Designing a minibinder against the tail terminator

Target sequence (tail terminator): MKLTRRRILDSLARHLADAGLARYSPDGMYGTGALPAIFMGTLPDKPDAALLLNIYNDSRDRDPDRANPDIWVQIRARTPGRDPRTTDDLADALFEQLDDATRYVMPGGVHVALSRRVVTTSADPDENGRYTRPDSYKFHLNPSE

Starting binder sequence: DERRRRERRRMREDFEEMQKNMEKFQREMRKNDNKSEKEEYKNQQEIMMQMMKQFKKMMKKMK

Co-folded model of the target and the binder:
């Protein structure tokens, strides 16, 4: 079974949902809910609470046969209201879940040897005054299991 | 203090790794003639550049 970027992102989204940090609908359709909605690719205008997941670096680009790839994911958090502390709380919860986490398995059988936050930013307002924060995480994968 | 030195080394190594991956990615993007693949790569490149900019800010604050 191939370890595709689509599979990695689906597994990560489900992992965050299982942790109670977000909600994930694989078809991108969401009803009303308080937890951040997970999207990939482009962040829509609604709902206000959202996480946008994008892979932006993949060690297999330099070494296609690499068995234990490093996958770099931007996780952009957006929270409702005009208070950056709400966004920071969500970013801190993501950090607690993912930073220096070792030897765990995400849904769909994606094995992670180590994940950690590699880039962090301050929360900044978008054009509508909602705060966003595009932190970045590196996942060292062990897909043989 | 030793923990801080290890974190600085890790950060420098991560920055260098990201930089190498970006250089490789840009080389491969220039060779690719498929237009739809180029548009996907363009979005990935924009995120890479954004993250490199933020990484440089973090490295400056370490001084």
């Amino acid at each position: 079974m191939k370890l595709t970027r689509r599979r990695i992102l689906d597994s990560l989204a489900r992992h965050l949902a299982d942790a109670g940090l977000a909600r994930y609908s694989p078809d991108g359709m969401y009803g009303t809910g308080a937890l951040p909605a997970i999207f990939m690719g482009t962040l829509p205008d609604k709902p206000d609470a959202a996480l946008l997941l994008n892979i932006y670096n993949d060690s297999r680009d330099r070494d296609p046969d690499r068995a234990n790839p490093d996958i770099w994911v931007q996780i952009r958090a957006r929270t409702p209201g005009r208070d950056p502390r709400t966004t920071d709380d969500l970013a801190d919860a993501l950090f607690e879940q993912l930073d220096d986490a070792t030897r765990y398995v995400m849904p769909g059988g994606v094995h992670v040897a180590l994940s950690r936050r590699v880039v962090t930013t301050s929360a900044d307002p978008d054009e509508n005054g909602r705060y966003t924060r595009p932190d970045s995480y590196k996942f060292h994968l062990n897909p043989s299991e | 203090d030793e923990r801080r030195r290890r974190e600085r080394r890790r950060m420098r190594e991560d920055f260098e790794e990201m930089q190498k991956n970006m250089e490789k990615f840009q080389r491969e993007m220039r060779k690719n003639d498929n237009k739809s693949e180029k548009e996907e790569y363009k979005n990935q490149q924009e995120i890479m550049m954004q993250m490199m900019k933020q990484f440089k800010k973090m490295m400056k604050k370490m001084k």

All structures and outcomes here were computed, not measured.

1. The binder bearing Lys24Phe was predicted to far outperform the starting design, and it became the baseline. In the binder's first helix, both the lysine and the phenylalanine lay against target Asp61 and Arg62. The ring may have covered them better, while removing a positive charge from beside the arginine.

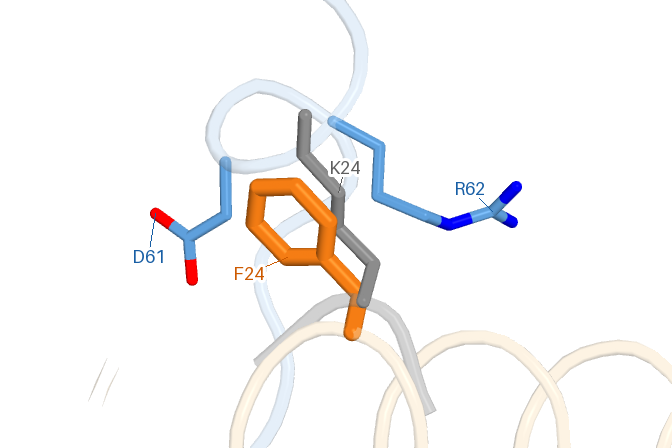
Lys24Phe beside target Asp61 and Arg62, with the old side chain gray, the new one orange and target residues blue. The close-ups each come from a single predicted structure, whose polar contacts are dashed; the discussion ignores those that don't recur across predictions.

2. Introducing Arg10Phe into the first helix sharply decreased predicted affinity. Phenylalanine kept the contact with target Arg116 and removed a like-charge pairing, while binder Met48 reached target Asn57. These contacts did not explain the loss, though arginine's salt bridge to target Asp100, seen in the starting design, may have mattered.

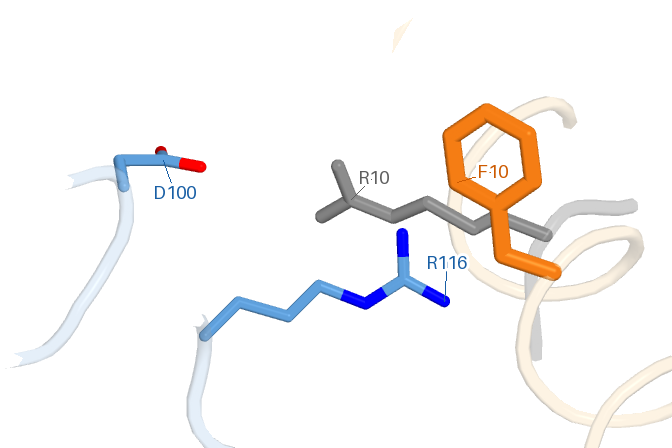
Arg10Phe with target Asp100 and Arg116.

3. The short version for Glu28Asp: likely no change in predicted binding, so the baseline stayed. This first-helix glutamate had no consistent target contact, and aspartate only grazed target Asp61. Despite small shifts elsewhere, the position seemed peripheral.

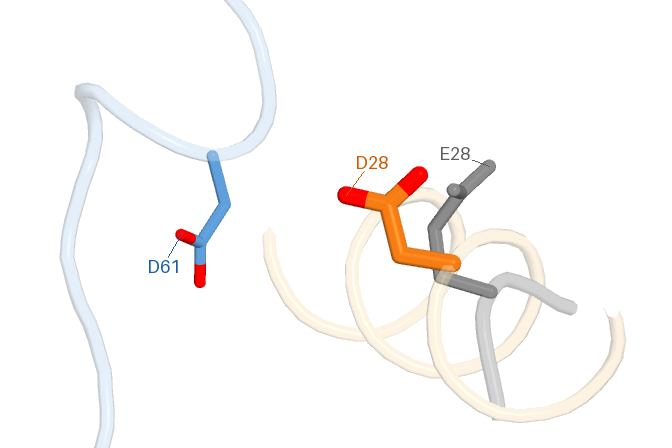
Glu28Asp near target Asp61.

4. The binder bearing Glu17Met and Met18Leu fell far below the baseline in the predictions, and could not be placed reliably on the target. In the first helix, Glu17 had touched target Trp72 and formed a salt bridge with Lys138, while Met18 had rested against target Tyr56 and Trp72. Losing the charge was a plausible cause, but this trial could not separate the substitutions.

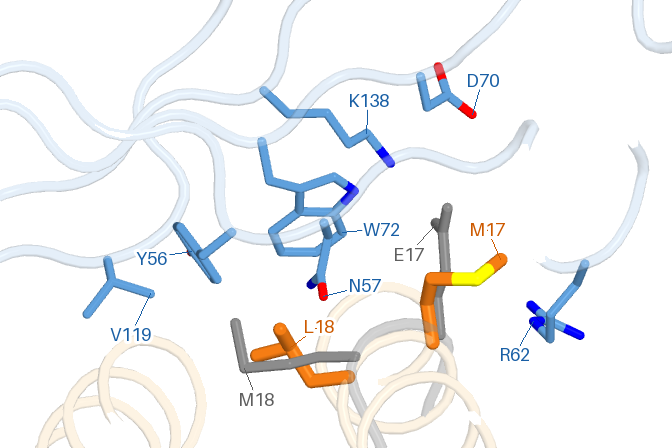
Glu17Met and Met18Leu overlaid on the earlier pose, with target residues including Tyr56, Trp72 and Lys138.

5. Introducing Met48Tyr and Phe55Trp into the second helix greatly decreased predicted affinity. Tyrosine only brushed target Tyr56, where methionine had made firm contact, while tryptophan still met target Val119. Binder Gln44 also lost its hydrogen bond to the target's Tyr56 backbone. Either larger side chain may have disturbed the fit.

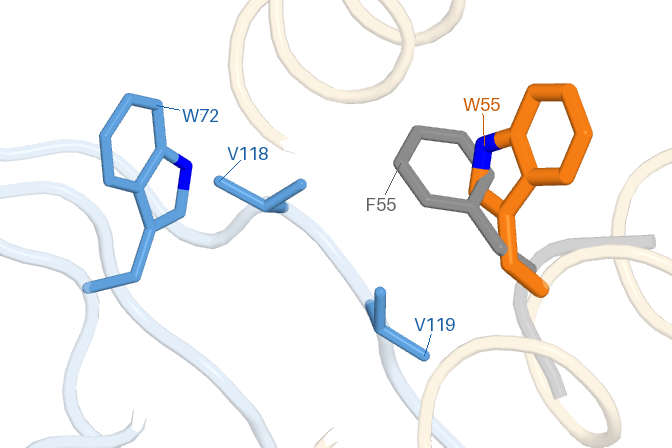
Phe55Trp with target Trp72, Val118 and Val119.

6. The short version for Phe24Ile with Gln44Leu: likely worse binding in the model. Isoleucine kept target Arg62 but lost Asp61. In the second helix, Gln44 had hydrogen-bonded to target Arg5 and the Tyr56 backbone, whereas leucine, unable to make those bonds, only skimmed Ile55 and Tyr56. Either loss could have been responsible.

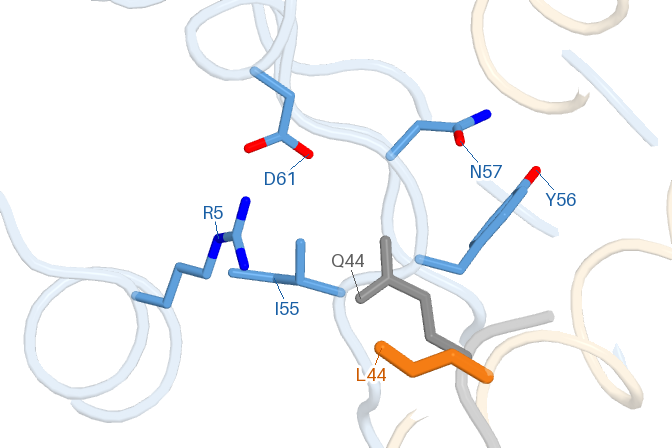
Gln44Leu with target Arg5, Ile55 and Tyr56.

7. The binder bearing Asn21Phe was predicted to underperform the baseline badly, and its position on the target became uncertain. This first-helix asparagine had touched target Asn57 and hydrogen-bonded to Arg62. A bulky ring lacking hydrogen-bonding groups probably suited that polar spot poorly.

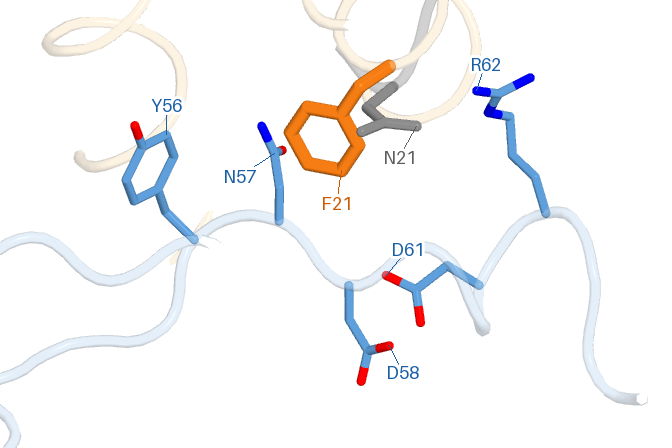
Asn21Phe superimposed on the earlier pose, near target Asn57 and Arg62.

8. Introducing Met51Ser lowered predicted affinity by a wide margin. From the second helix, methionine had spanned target Tyr56, Gln74, Val119 and Pro134. Serine kept only Tyr56, adding a hydrogen bond to it. That bond apparently could not repay the loss of a long, nonpolar side chain filling the space between those residues.

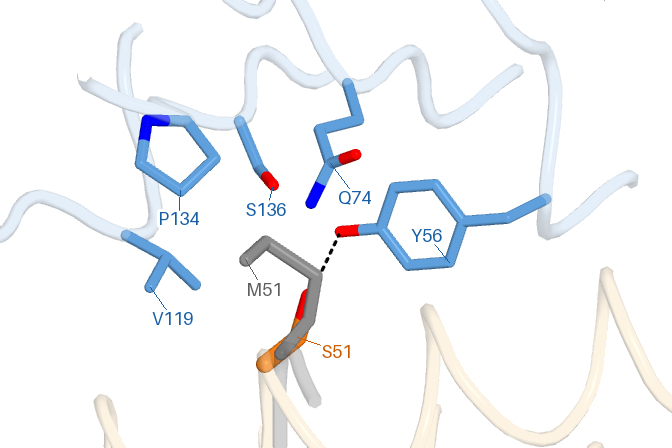
Met51Ser among target Tyr56, Gln74, Val119 and Pro134.

9. The short version for Phe24Arg with Met48Ile: likely much worse binding, with no dependable model of the complex. Phe24 had covered target Asp61 and Arg62, and Met48 had leaned on target Tyr56. Arginine may have been repelled by Arg62, or the shorter, branched isoleucine may have fitted Tyr56 poorly.

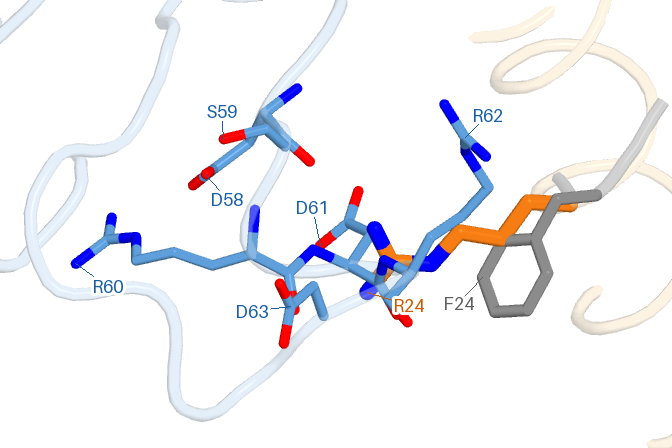
Phe24Arg laid onto the earlier pose, alongside target Asp58 through Asp63.

10. The binder bearing Asn43Gln and Phe55Leu outperformed the baseline in the predictions and replaced it. In the second helix, Asn43 had hardly reached target Gly41, but the longer glutamine hydrogen-bonded to its backbone. Leucine made only light contact with target Val118 and Val119, where phenylalanine had pressed against Val119. Binder Asp14, Met48 and Met51 gained contacts with target Val118, Asn57 and Ser136, respectively, although links to target Arg76 and Pro134 disappeared. The new bond or a resettling around the smaller leucine could have helped, but neither substitution was tested alone.

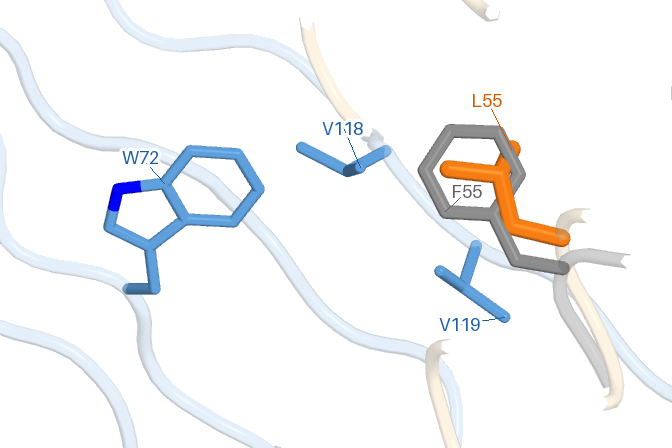
Phe55Leu with target Trp72, Val118 and Val119.

11. Introducing Met18Leu left predicted affinity essentially unchanged, and it was not kept. Leucine preserved methionine's contacts with target Tyr56 and Trp72 and added Asn57, so either nonpolar side chain seemed adequate. This pointed to Glu17Met as the likelier problem in trial 4, although the baseline had since changed.

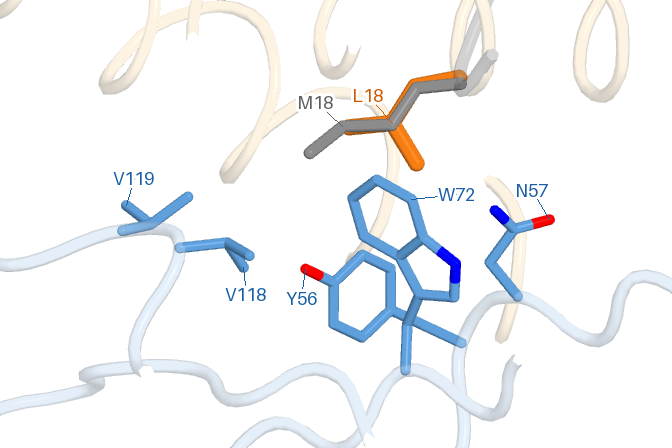
Met18Leu with target Tyr56, Asn57 and Trp72.

12. The short version for Gln54Ile: likely no change in computed binding, so glutamine stayed. At this second-helix position, isoleucine retained the contacts with target Val119 and Thr121 but gave up a hydrogen bond to the Thr120 backbone. Binder Met51 meanwhile traded target Ser136 for Gln74 and Pro134. The bond seemed dispensable, or else was offset by the altered packing.

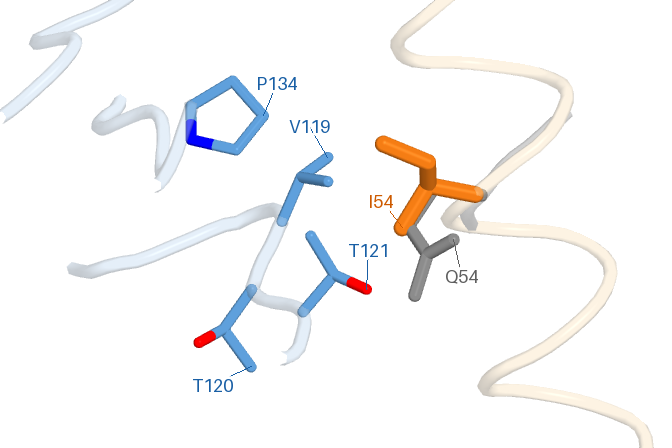
Gln54Ile beside target Val119, Thr120 and Thr121.

13. The binder bearing Asp14Ile and Met51Phe was predicted to do far worse than the baseline, and no trustworthy binding mode emerged. In the first helix, Asp14 had formed salt bridges with target Arg116 and Lys138, which isoleucine could not replace. Met51 had fitted among target Tyr56, Val119 and Ser136, where a rigid ring may have been awkward. The blame could not be divided.

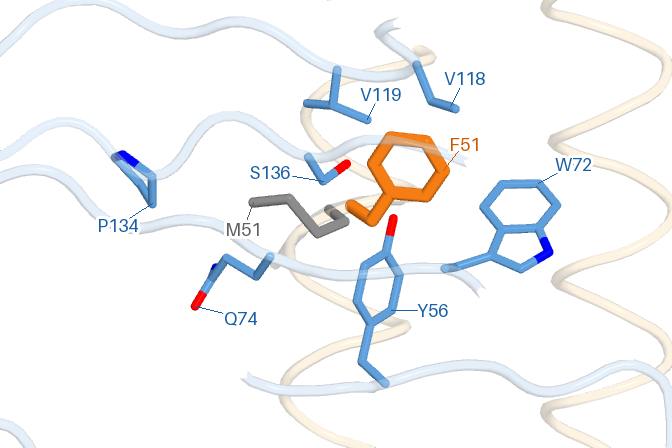
Met51Phe overlaid on the earlier pose, with target residues including Tyr56, Val119 and Ser136.

14. Introducing Lys20Tyr and Gln44Asn decreased predicted affinity. In the first helix, tyrosine touched target Arg62 just as lysine had. Asn44 still met target Tyr56 but lost the hydrogen bonds to its backbone and to Arg5, and binder Gln43 lost its bond to target Gly41. Together with trial 6, this suggested that position 44 needed both glutamine's amide and its reach, though each trial included a second substitution.

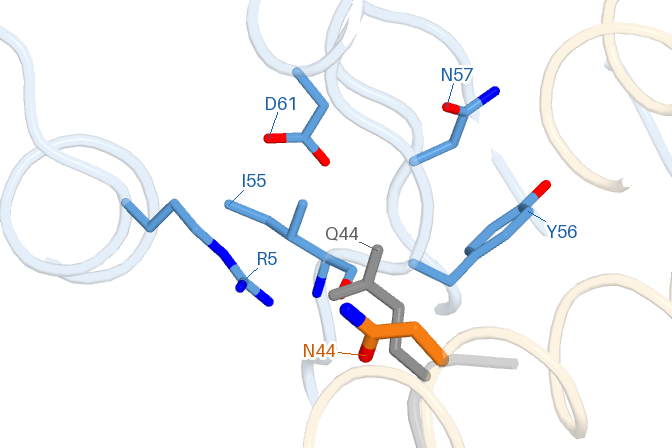
Gln44Asn with target Arg5, Ile55 and Tyr56.

15. The short version for Leu55Ile with Met58Phe: likely far weaker binding, and the model could not settle on a placement. Late in the second helix, Leu55 had grazed target Val118 and Val119, while Met58 had lain against Val119 and Thr120. Both replacements were still nonpolar, so shape was the likelier issue, whether isoleucine's branching or phenylalanine's bulk.

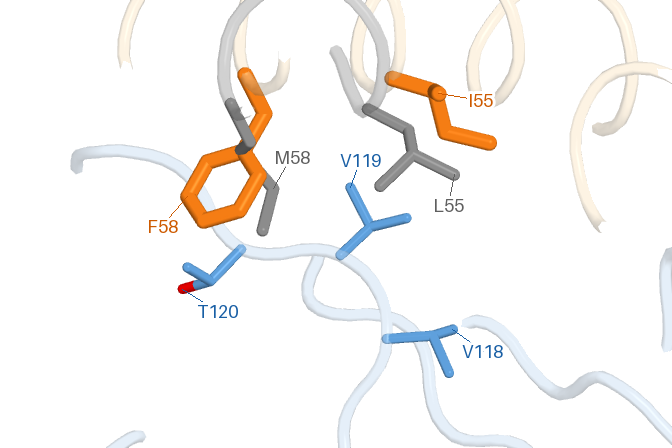
Leu55Ile and Met58Phe near target Val118, Val119 and Thr120.

16. The binder bearing Gln50Ser was predicted to perform like the baseline, which was retained. This second-helix glutamine had hydrogen-bonded to target Gln74, whereas serine made no lasting target contact. That bond apparently contributed little.

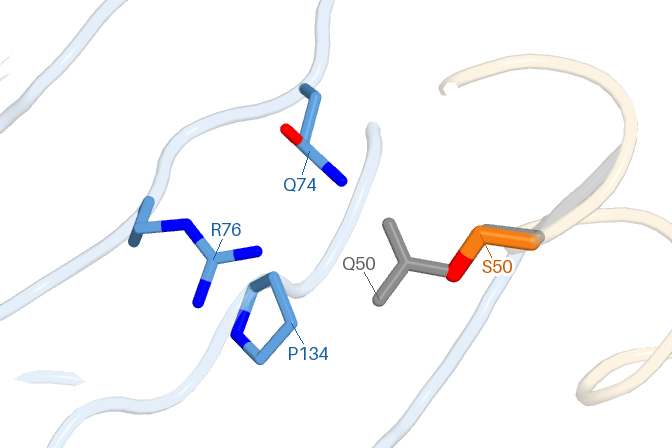
Gln50Ser near target Gln74, Arg76 and Pro134.

The best design overall came from trial 10. It carried Lys24Phe, Asn43Gln and Phe55Leu, had a confidently modelled interface, and was predicted to bind far better than the starting design.

Final binder sequence: DERRRRERRRMREDFEEMQKNMEFFQREMRKNDNKSEKEEYKQQQEIMMQMMKQLKKMMKKMK

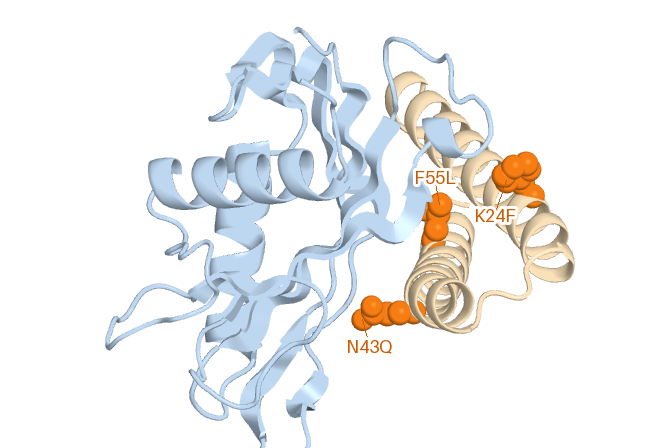
The final complex, with the target pale blue, the binder pale orange and side chains that differ from the start as orange spheres.

On the binder's first helix, the predictions favored phenylalanine at 24 over target Asp61 and Arg62, a small polar asparagine at 21 beside target Asn57, and arginine rather than phenylalanine at 10. Paired trials also argued for acidic residues at 14 and 17, facing target Arg116, Lys138 and Arg62. Either methionine or leucine served at 18, against target Tyr56 and Trp72.

On the second helix, they favored methionine at 51, between target Tyr56 and Val119. With less certainty, they supported methionines at 48 and 58, glutamine at 44 for hydrogen bonds to target Arg5 and the Tyr56 backbone, and Gln43 together with Leu55. Binder Ile47 also contacted target Tyr56 but was never varied, while positions 28, 50 and 54 tolerated the substitutions tried.

The changes to avoid, according to the predictions, were shrinking Met51 to serine, putting phenylalanine at 10 or 21 and, more tentatively, removing the acidic side chains or replacing the flexible methionines of the second helix with aromatic rings.